# Reading an Antibody Interface Through Successive Substitutions

The target is a cytosolic protein from Planococcaceae: MKLINWSYAKRYNIKATFDEFPHVVVLFRQIGGYYFIYSMKGLTPEHVPGRREYVQMEYLLNKELGQLDAYLRRKSR

The starting antibody Fv, with residues numbered sequentially along each chain: VH: EVQLQQFGAELVKPGASVKISCKASGYNLTNLEIDWVKQSHGKSLEWIGDIDLKKGNTVYNQKFKGKATLTVDKSSSTAYMELRSLTSEDTAIYYCARFQDGALSHWGQGTSVTVSS VL: DIVMTQSPSSLSVSAGEKVTMSCKSSQSLYVEYIDYNFLAWYQQKPGQPPKLLISGASTRESGVPDRFTGSGSGTDFTLTISSVQAEDLAVYYCQNDDPDGLTFGAGTKLELK

This is the structural model for those sequences.
Amino acid sequence: MKLINWSYAKRYNIKATFDEFPHVVVLFRQIGGYYFIYSMKGLTPEHVPGRREYVQMEYLLNKELGQLDAYLRRKSR
Amino acid sequence: EVQLQQFGAELVKPGASVKISCKASGYNLTNLEIDWVKQSHGKSLEWIGDIDLKKGNTVYNQKFKGKATLTVDKSSSTAYMELRSLTSEDTAIYYCARFQDGALSHWGQGTSVTVSS
Amino acid sequence: DIVMTQSPSSLSVSAGEKVTMSCKSSQSLYVEYIDYNFLAWYQQKPGQPPKLLISGASTRESGVPDRFTGSGSGTDFTLTISSVQAEDLAVYYCQNDDPDGLTFGAGTKLELK
């Protein structure tokens, strides 16, 4: 999976697109110094990201924005 | 730690404009976002909008579009809010606050704006 | 579009008593994926700016006394003061954080008898 593009959305949010989901705009919000997936637009019932793809998307964006340390230190459930 | 400095009072006439300031100081001012909040006497807090101190990007509460204009002077780390076409409904205390992690972590002391008839 | 409803509008209690106050949102503030509620509590003493007490519904800010406890999730939240002190005389506000902006409740005024 590759990060194609990203830009700032309203406030501190980030919009991003990924090569494996080219029609999906992923909205990220920041908490505790890292970005998490808040919502997605353009999903189809046939092609919905699973947990593995969520983690890959978050890893790539946080790495791109220099927040990987905060992301890796986050507590998972 | 970030500190936000505001002046305490502005007395203005109806129909005029006022520009109030919020000077940020302390360390780690990179990516600082400043929110503006209105508090009328005896009323709750109303969010006006926010501004990114680094880039000057703004978001406004729809209620305050056309009333408030948020700007920054990056060289002095100062955010400004201009209120135009003042009426008695604009008489309030106006706070600036630092946004962090879904909350307003640090607040200025507020600027009291009184619109005299 | 999120409406924040606080109750009661005022409370009158004696020092040392336990106080609870409610904040309800018109929409869920809970993001299950990160186990986080976008809800904050503020204290505003007379003549002062608001002060952040609680973030994330339950996380006490640095320097806030242990007697202040935030609880709840989703749409229903509570601020509890286990043993009210004289310095706790204030108005307490809850606040949501939505991607499009912030909304505050109308406040709960705490008075001492």

Structures and effects alike are computed, each effect by comparing how a structure prediction model scores the interfaces; nothing here is measured.

## 1. Heavy-chain Gly102Val

The heavy-chain Gly102Val mutant is predicted to underperform the parent sequence in binding the target. Gly102 sits in CDR-H3 and has no lasting contact with the target. The model cannot place the Val102 side chain with confidence, so no new contact can be credited to it. The added bulk may simply fit poorly in this loop, though the contacts do not show how. The parent sequence stays unchanged.

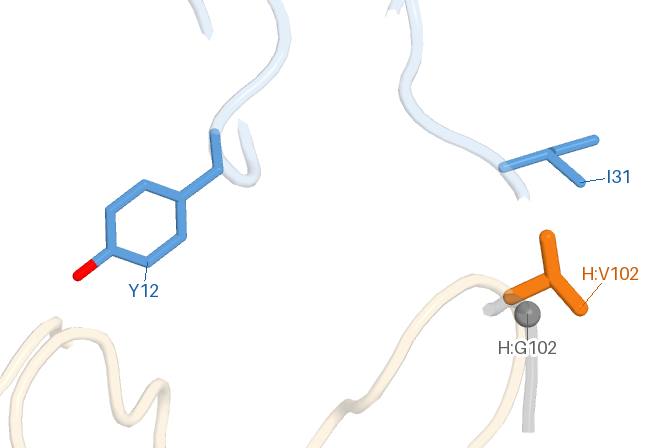
Heavy-chain Gly102Val, with the old side chain in gray, the new one in orange, and target residues Tyr12 and Ile31 in blue. Here and below, any dashes link polar atoms that lie close in one sampled model; the text goes by what most predictions agree on, which may be fewer bonds.

## 2. Light-chain Tyr33Gln/Leu102Ile

For light-chain Tyr33Gln/Leu102Ile, the predicted verdict is neutral for binding. In CDR-L1, Tyr33 packs against target Phe36 and Tyr54 and hydrogen-bonds to target Glu58. Gln33 gives these up for a hydrogen bond to the backbone of target Tyr38. In CDR-L3, Ile102 keeps the packing on target Arg11 that Leu102 provides. Nearby, light-chain Val31 picks up target Phe36 and light-chain Ile34 picks up target Ile31. These gains may offset what Tyr33 loses, but the pair is tested only together. Neither substitution is carried forward.

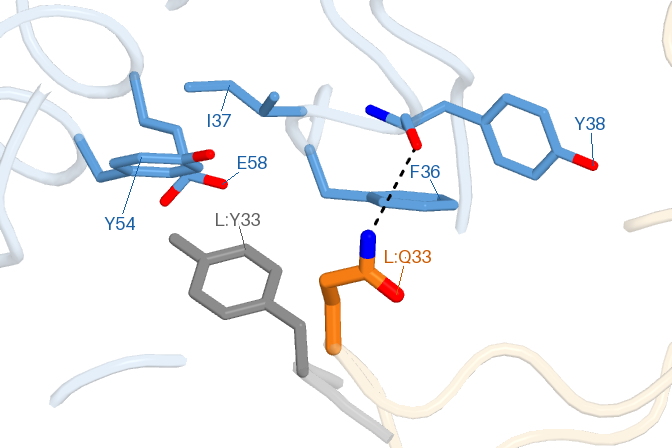
Light-chain Tyr33Gln, shown with target residues Phe36, Ile37, Tyr38, Tyr54 and Glu58.

## 3. Heavy-chain Val59Tyr/Phe99Tyr

When heavy-chain Val59Tyr/Phe99Tyr is modeled, the complex with the target is predicted to be stabilized. Val59, in CDR-H2, packs only on target Lys10; Tyr59 reaches target Arg11 as well. In CDR-H3, Phe99 lies against target Arg11 and Tyr12, while Tyr99 keeps only Tyr12. Elsewhere, heavy-chain Lys55 gains a hydrogen bond to target Tyr8, and light-chain Ile34 packs on target Ile31. The larger, aromatic Tyr59 plausibly covers the basic side chains better than valine, but the mutant does not separate the two effects. Both substitutions enter the parent sequence.

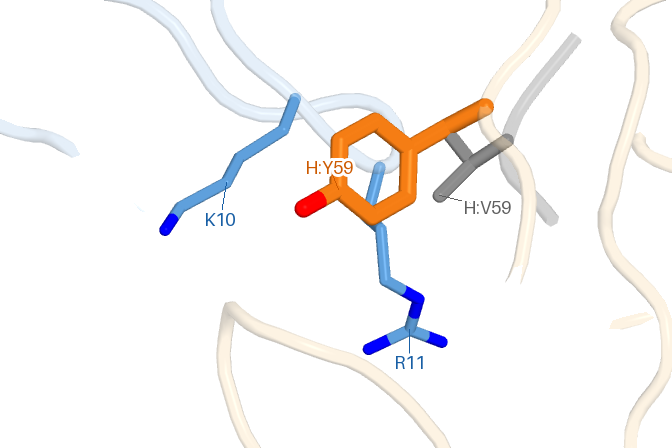
Heavy-chain Val59Tyr, shown with target residues Lys10 and Arg11.

## 4. Heavy-chain Lys54Arg

If heavy-chain Lys54Arg is made, the binder is predicted to bind the target equally well. Position 54 is in CDR-H2, and neither lysine nor arginine holds a steady contact with the target here. The positive charge is also retained, so a neutral result is unsurprising. The parent sequence keeps Lys54.

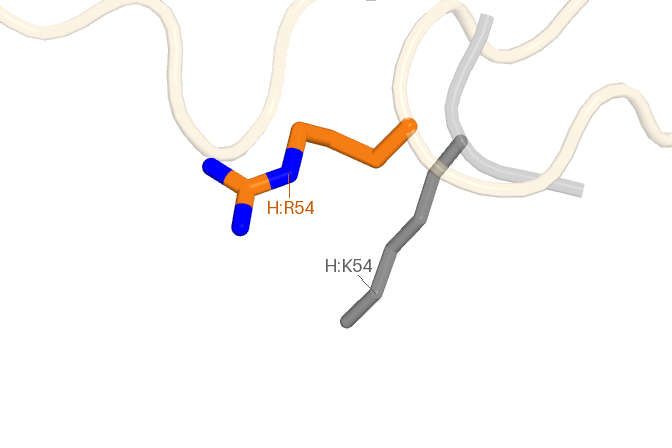
Heavy-chain Lys54Arg, with no target residue close enough to be drawn.

## 5. Heavy-chain Tyr59Glu

The heavy-chain Tyr59Glu mutant is predicted to parallel the parent sequence in binding the target. Tyr59, in CDR-H2, packs on target Lys10 and Arg11, and Glu59 packs on the same pair. Glutamate gives up the aromatic ring but brings a negative charge to two basic residues, which may be why the exchange comes out even. Tyr59 remains in the parent sequence.

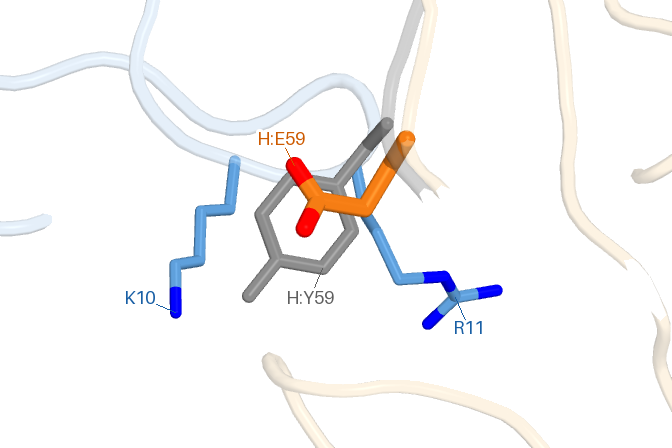
Heavy-chain Tyr59Glu, shown with target residues Lys10 and Arg11.

## 6. Heavy-chain Asp52Glu

For heavy-chain Asp52Glu, the predicted verdict is neutral for binding. Asp52 lies in CDR-H2 against target Tyr12, and Glu52 packs on the same ring. The side chain is slightly longer but carries the same charge, so little seems to change chemically. The parent sequence keeps Asp52.

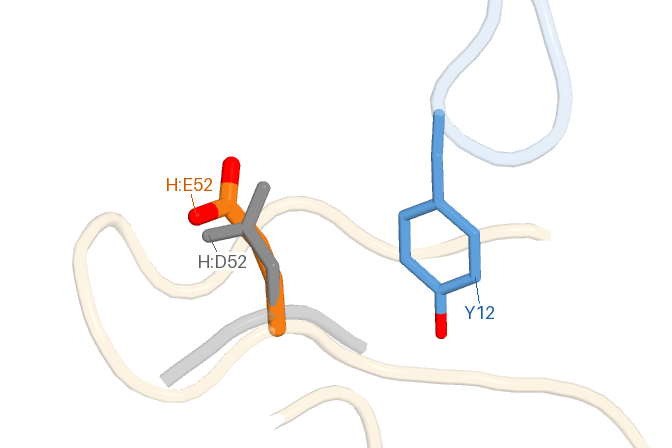
Heavy-chain Asp52Glu, shown with target residue Tyr12.

## 7. Heavy-chain Asn57Leu

When heavy-chain Asn57Leu is modeled, the complex with the target is predicted to be stabilized. Asn57, in CDR-H2, only grazes target Tyr8, whereas Leu57 packs firmly on it. A nonpolar side chain probably suits this aromatic neighbor better than a polar amide. The gain comes even though light-chain Ile34 loses its packing on target Ile31. Leu57 joins the parent sequence.

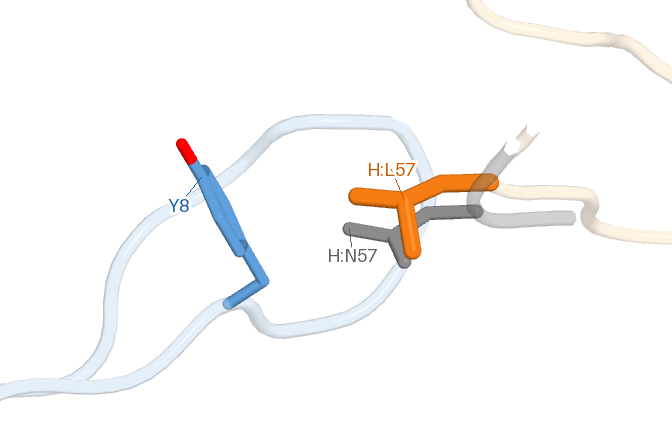
Heavy-chain Asn57Leu, shown with target residue Tyr8.

## 8. Heavy-chain Tyr99Trp/light-chain Gly101Gln

If heavy-chain Tyr99Trp and light-chain Gly101Gln are made together, the binder is predicted to bind the target worse. In this parent sequence, Tyr99 of CDR-H3 makes only marginal contact with target Arg11 and Arg29. Trp99 packs on target Tyr12, which looks like an improvement. In CDR-L3, Gln101 touches target Arg11 as lightly as Gly101 does. The contacts therefore do not explain the loss, and the two substitutions cannot be told apart. Neither is kept.

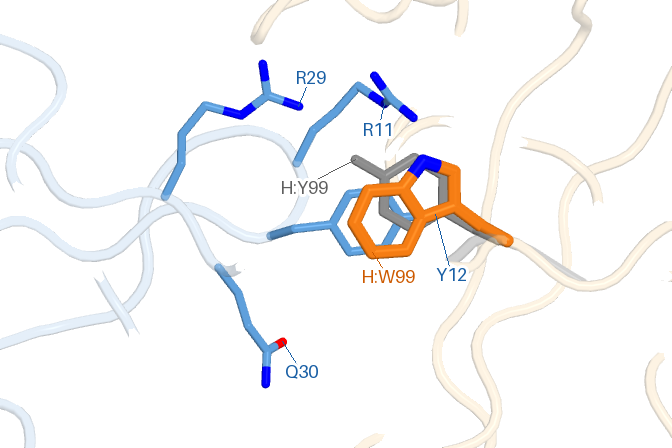
Heavy-chain Tyr99Trp, shown with target residues Arg11, Tyr12, Arg29 and Gln30.

## 9. Heavy-chain Glu33Gly

The heavy-chain Glu33Gly mutant is predicted to outperform the parent sequence in binding the target. Glu33, in CDR-H1, packs on target Tyr12, while Gly33 scarcely meets it. In return, the backbone of heavy-chain Ile34 hydrogen-bonds to target Tyr12, and light-chain Tyr33 packs on target Tyr54. Removing a bulky, charged side chain may let the neighboring loop sit closer to the tyrosine. Gly33 is carried forward.

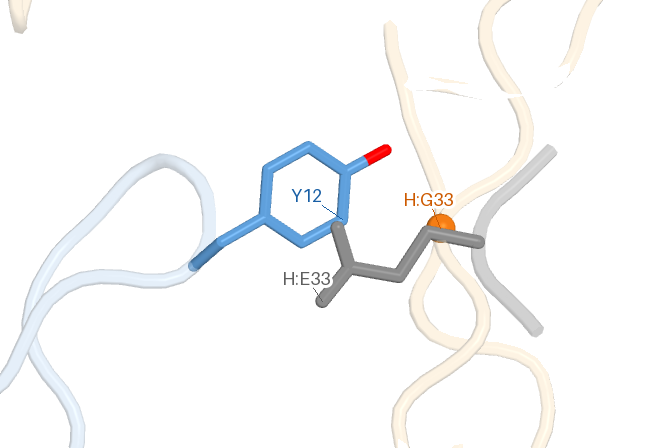
Heavy-chain Glu33Gly, shown with target residue Tyr12.

## 10. Light-chain Tyr33Ser

For light-chain Tyr33Ser, the predicted verdict is stabilizing for binding. Tyr33, in CDR-L1, packs on target Tyr54 and Glu58 and also hydrogen-bonds to Glu58. Ser33 gives up all of this and only brushes target Phe36, Ile37 and Tyr54. Judged by contacts alone, this ought to be a loss, so they do not account for the result. The lesson is that a well-connected side chain is not necessarily a valuable one. Ser33 enters the parent sequence.

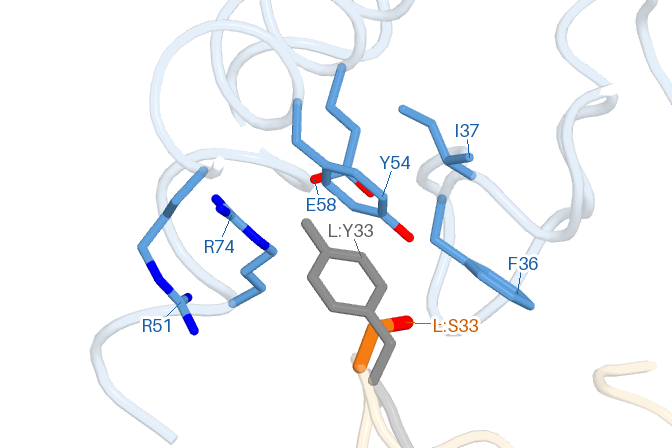
Light-chain Tyr33Ser, shown with target residues Phe36, Ile37, Arg51, Tyr54, Glu58 and Arg74.

## 11. Light-chain Ile34Phe

When light-chain Ile34Phe is modeled, the complex with the target is predicted to be essentially unaffected. Ile34, in CDR-L1, packs on target Ile31 and Phe36. Phe34 keeps both and adds target Tyr34. Light-chain Ser33 also gains a hydrogen bond to the backbone of target Ile37, and light-chain Phe38 packs on target Tyr38. Isoleucine may already satisfy this nonpolar surface, leaving little for a larger ring to add. Ile34 stays.

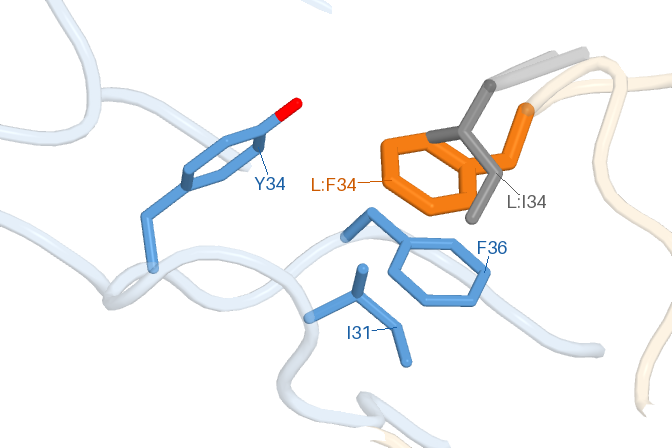
Light-chain Ile34Phe, shown with target residues Ile31, Tyr34 and Phe36.

## 12. Light-chain Phe38Leu

If light-chain Phe38Leu is made, the binder is predicted to bind the target far worse. Phe38, in CDR-L1, packs on target Arg29, Ile31 and Phe36. Leu38 makes only faint contact with target Arg29, Ile31 and Tyr38. Leucine is still nonpolar, so the likely deficit is the size and aromatic character of the lost ring. The parent sequence keeps Phe38.

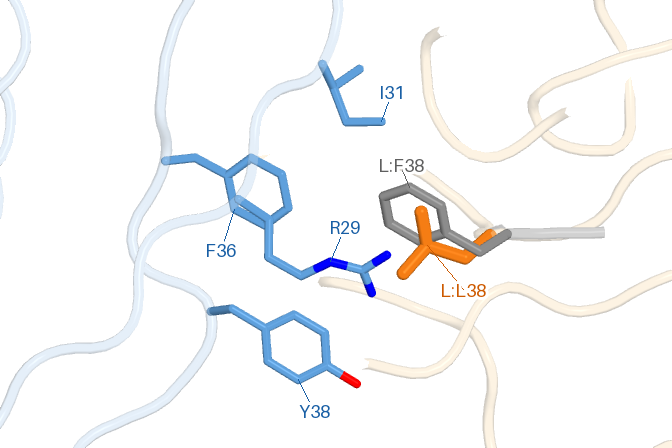
Light-chain Phe38Leu, shown with target residues Arg29, Ile31, Phe36 and Tyr38.

## 13. Heavy-chain Asp50Asn/Asp101Gly

The heavy-chain Asp50Asn/Asp101Gly mutant is predicted to underperform the parent sequence in binding the target. Asp50, in CDR-H2, forms a salt bridge with target Arg11 and packs on target Tyr12; uncharged Asn50 keeps only the packing. In CDR-H3, Asp101 packs on target Ile31 and hydrogen-bonds to the backbone of target Gly32, and Gly101 has no side chain to do either. Heavy-chain Asp35 also loses its salt bridge with target Arg11, and light-chain Val31 its packing on target Tyr38. Lost charge pairing probably contributes, but the shares of the two substitutions remain unknown. Both aspartates stay.

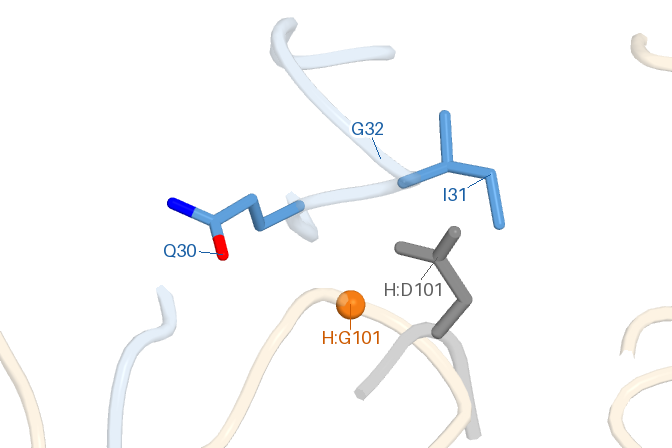
Heavy-chain Asp101Gly, shown with target residues Gln30, Ile31 and Gly32.

## 14. Heavy-chain Tyr59Leu

For heavy-chain Tyr59Leu, the predicted verdict is destabilizing for binding. Leu59, in CDR-H2, still packs on target Lys10 and Arg11, just as Tyr59 does, and heavy-chain Tyr99 even gains packing on target Arg11. What leucine lacks is any polar or charged group to offer these basic residues, a plausible reason for the drop, given that glutamate is predicted to match tyrosine here. Tyr59 stays.

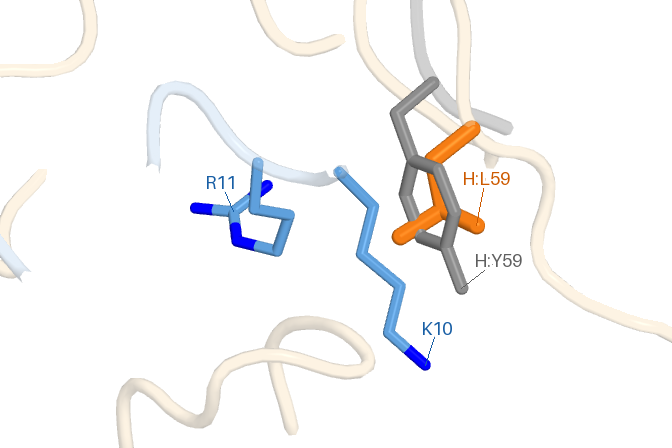
Heavy-chain Tyr59Leu, shown with target residues Lys10 and Arg11.

## 15. Heavy-chain Lys54Arg/Lys55Asn

When heavy-chain Lys54Arg/Lys55Asn is modeled, the complex with the target is predicted to be stabilized. Both positions are in CDR-H2. Lys54 has no steady contact, but Arg54 now packs on target Tyr8 and hydrogen-bonds to target Tyr35. Asn55 packs on target Tyr8, as Lys55 does. Heavy-chain Asp52 gains packing on target Tyr12 and heavy-chain Leu57 on target Ala9, while the light-chain Asp97 backbone loses a hydrogen bond to target Arg29. Lys54Arg alone is neutral in an earlier parent sequence, so the benefit may depend on Asn55 or on the changed background. Both substitutions are carried forward.

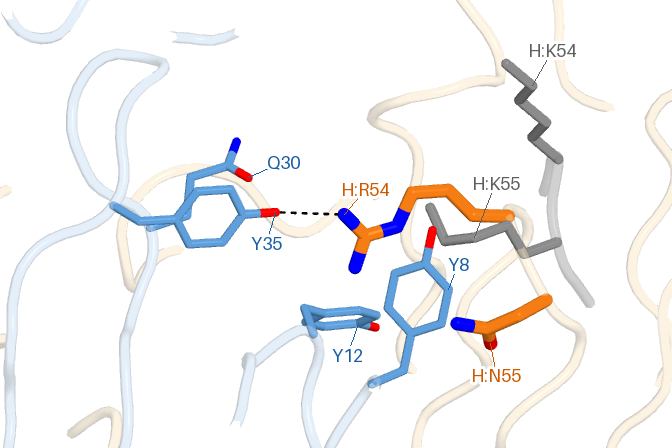
Heavy-chain Lys54Arg/Lys55Asn, shown with target residues Tyr8, Tyr12, Gln30 and Tyr35.

## 16. Light-chain Gly101Glu

If light-chain Gly101Glu is made, the binder is predicted to bind the target equally well. Gly101, in CDR-L3, lightly touches target Arg11. Glu101 hydrogen-bonds to that arginine through its backbone, not through its acidic side chain. Meanwhile light-chain Leu102 loses its packing on target Arg11, so one interaction may offset the other. Gly101 stays.

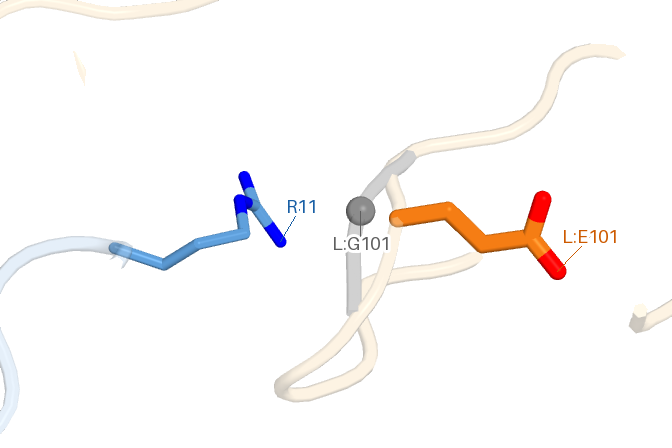
Light-chain Gly101Glu, shown with target residue Arg11.

## 17. Heavy-chain Leu53Phe/light-chain Glu61Gln/Leu102Thr

The mutant combining heavy-chain Leu53Phe with light-chain Glu61Gln and Leu102Thr is predicted to outperform the parent sequence in binding the target. Position 53, in CDR-H2, and position 61, in CDR-L2, have no steady target contact before or after. In CDR-L3, Thr102 packs on target Arg11 as Leu102 does. The changes appear elsewhere: heavy-chain Leu32 packs on target Tyr12 and Gln30, and heavy-chain Tyr99 on target Arg11. Heavy-chain Tyr59 loses its packing on Arg11, and the light-chain Asp98 backbone loses a hydrogen bond to it. The contacts do not reveal which substitution matters. All three enter the parent sequence.

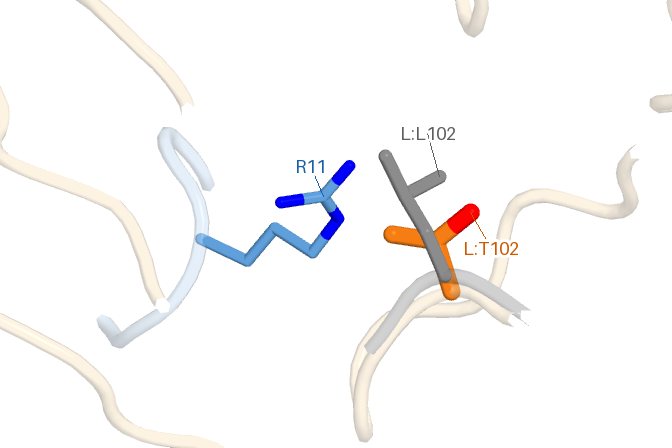
Light-chain Leu102Thr, shown with target residue Arg11.

## The overall best design

The mutant from trial 17 is the overall best, with predicted binding far better than that of the starting design: VH: EVQLQQFGAELVKPGASVKISCKASGYNLTNLGIDWVKQSHGKSLEWIGDIDFRNGLTYYNQKFKGKATLTVDKSSSTAYMELRSLTSEDTAIYYCARYQDGALSHWGQGTSVTVSS VL: DIVMTQSPSSLSVSAGEKVTMSCKSSQSLYVESIDYNFLAWYQQKPGQPPKLLISGASTRQSGVPDRFTGSGSGTDFTLTISSVQAEDLAVYYCQNDDPDGTTFGAGTKLELK

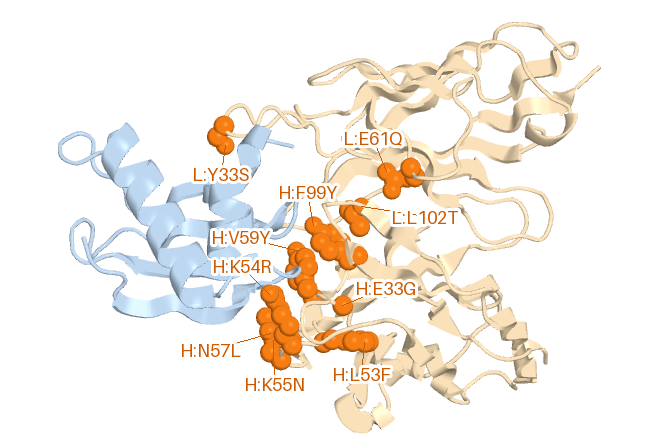
The whole final complex, with the target in pale blue, the binder in pale orange, and side chains that differ from the start as orange spheres.

## What this target wants from a binder

The predictions favor acidic side chains facing the target's basic residues. Heavy-chain Asp35 and Asp50 pair with target Arg11, light-chain Asp97 with Arg11 and Arg29, and light-chain Asp100 with Lys10. Replacing heavy-chain Asp50 and Asp101 together is unfavorable, though neither is tested alone.

They also favor an aromatic ring at light-chain 38, against target Arg29, Ile31 and Phe36; leucine there is the costliest change seen. Light-chain 34 accepts isoleucine or phenylalanine. At heavy-chain 57, leucine suits target Tyr8 better than asparagine does.

Heavy-chain 59, beside target Lys10 and Arg11, does equally well with tyrosine or glutamate, but leucine is best avoided. Heavy-chain 52 tolerates either acid against target Tyr12.

Small residues are preferred at some positions: glycine over glutamate at heavy-chain 33, serine over tyrosine at light-chain 33, and glycine over valine at heavy-chain 102. Added bulk or contact is no guarantee of a gain.

Other lessons stay tentative. Arg54 with Asn55 in the heavy chain looks favorable as a pair, while tryptophan at heavy-chain 99 is suspect only in company with light-chain Gln101. The benefit of the last combination, heavy-chain Phe53 with light-chain Gln61 and Thr102, cannot be assigned to any one member.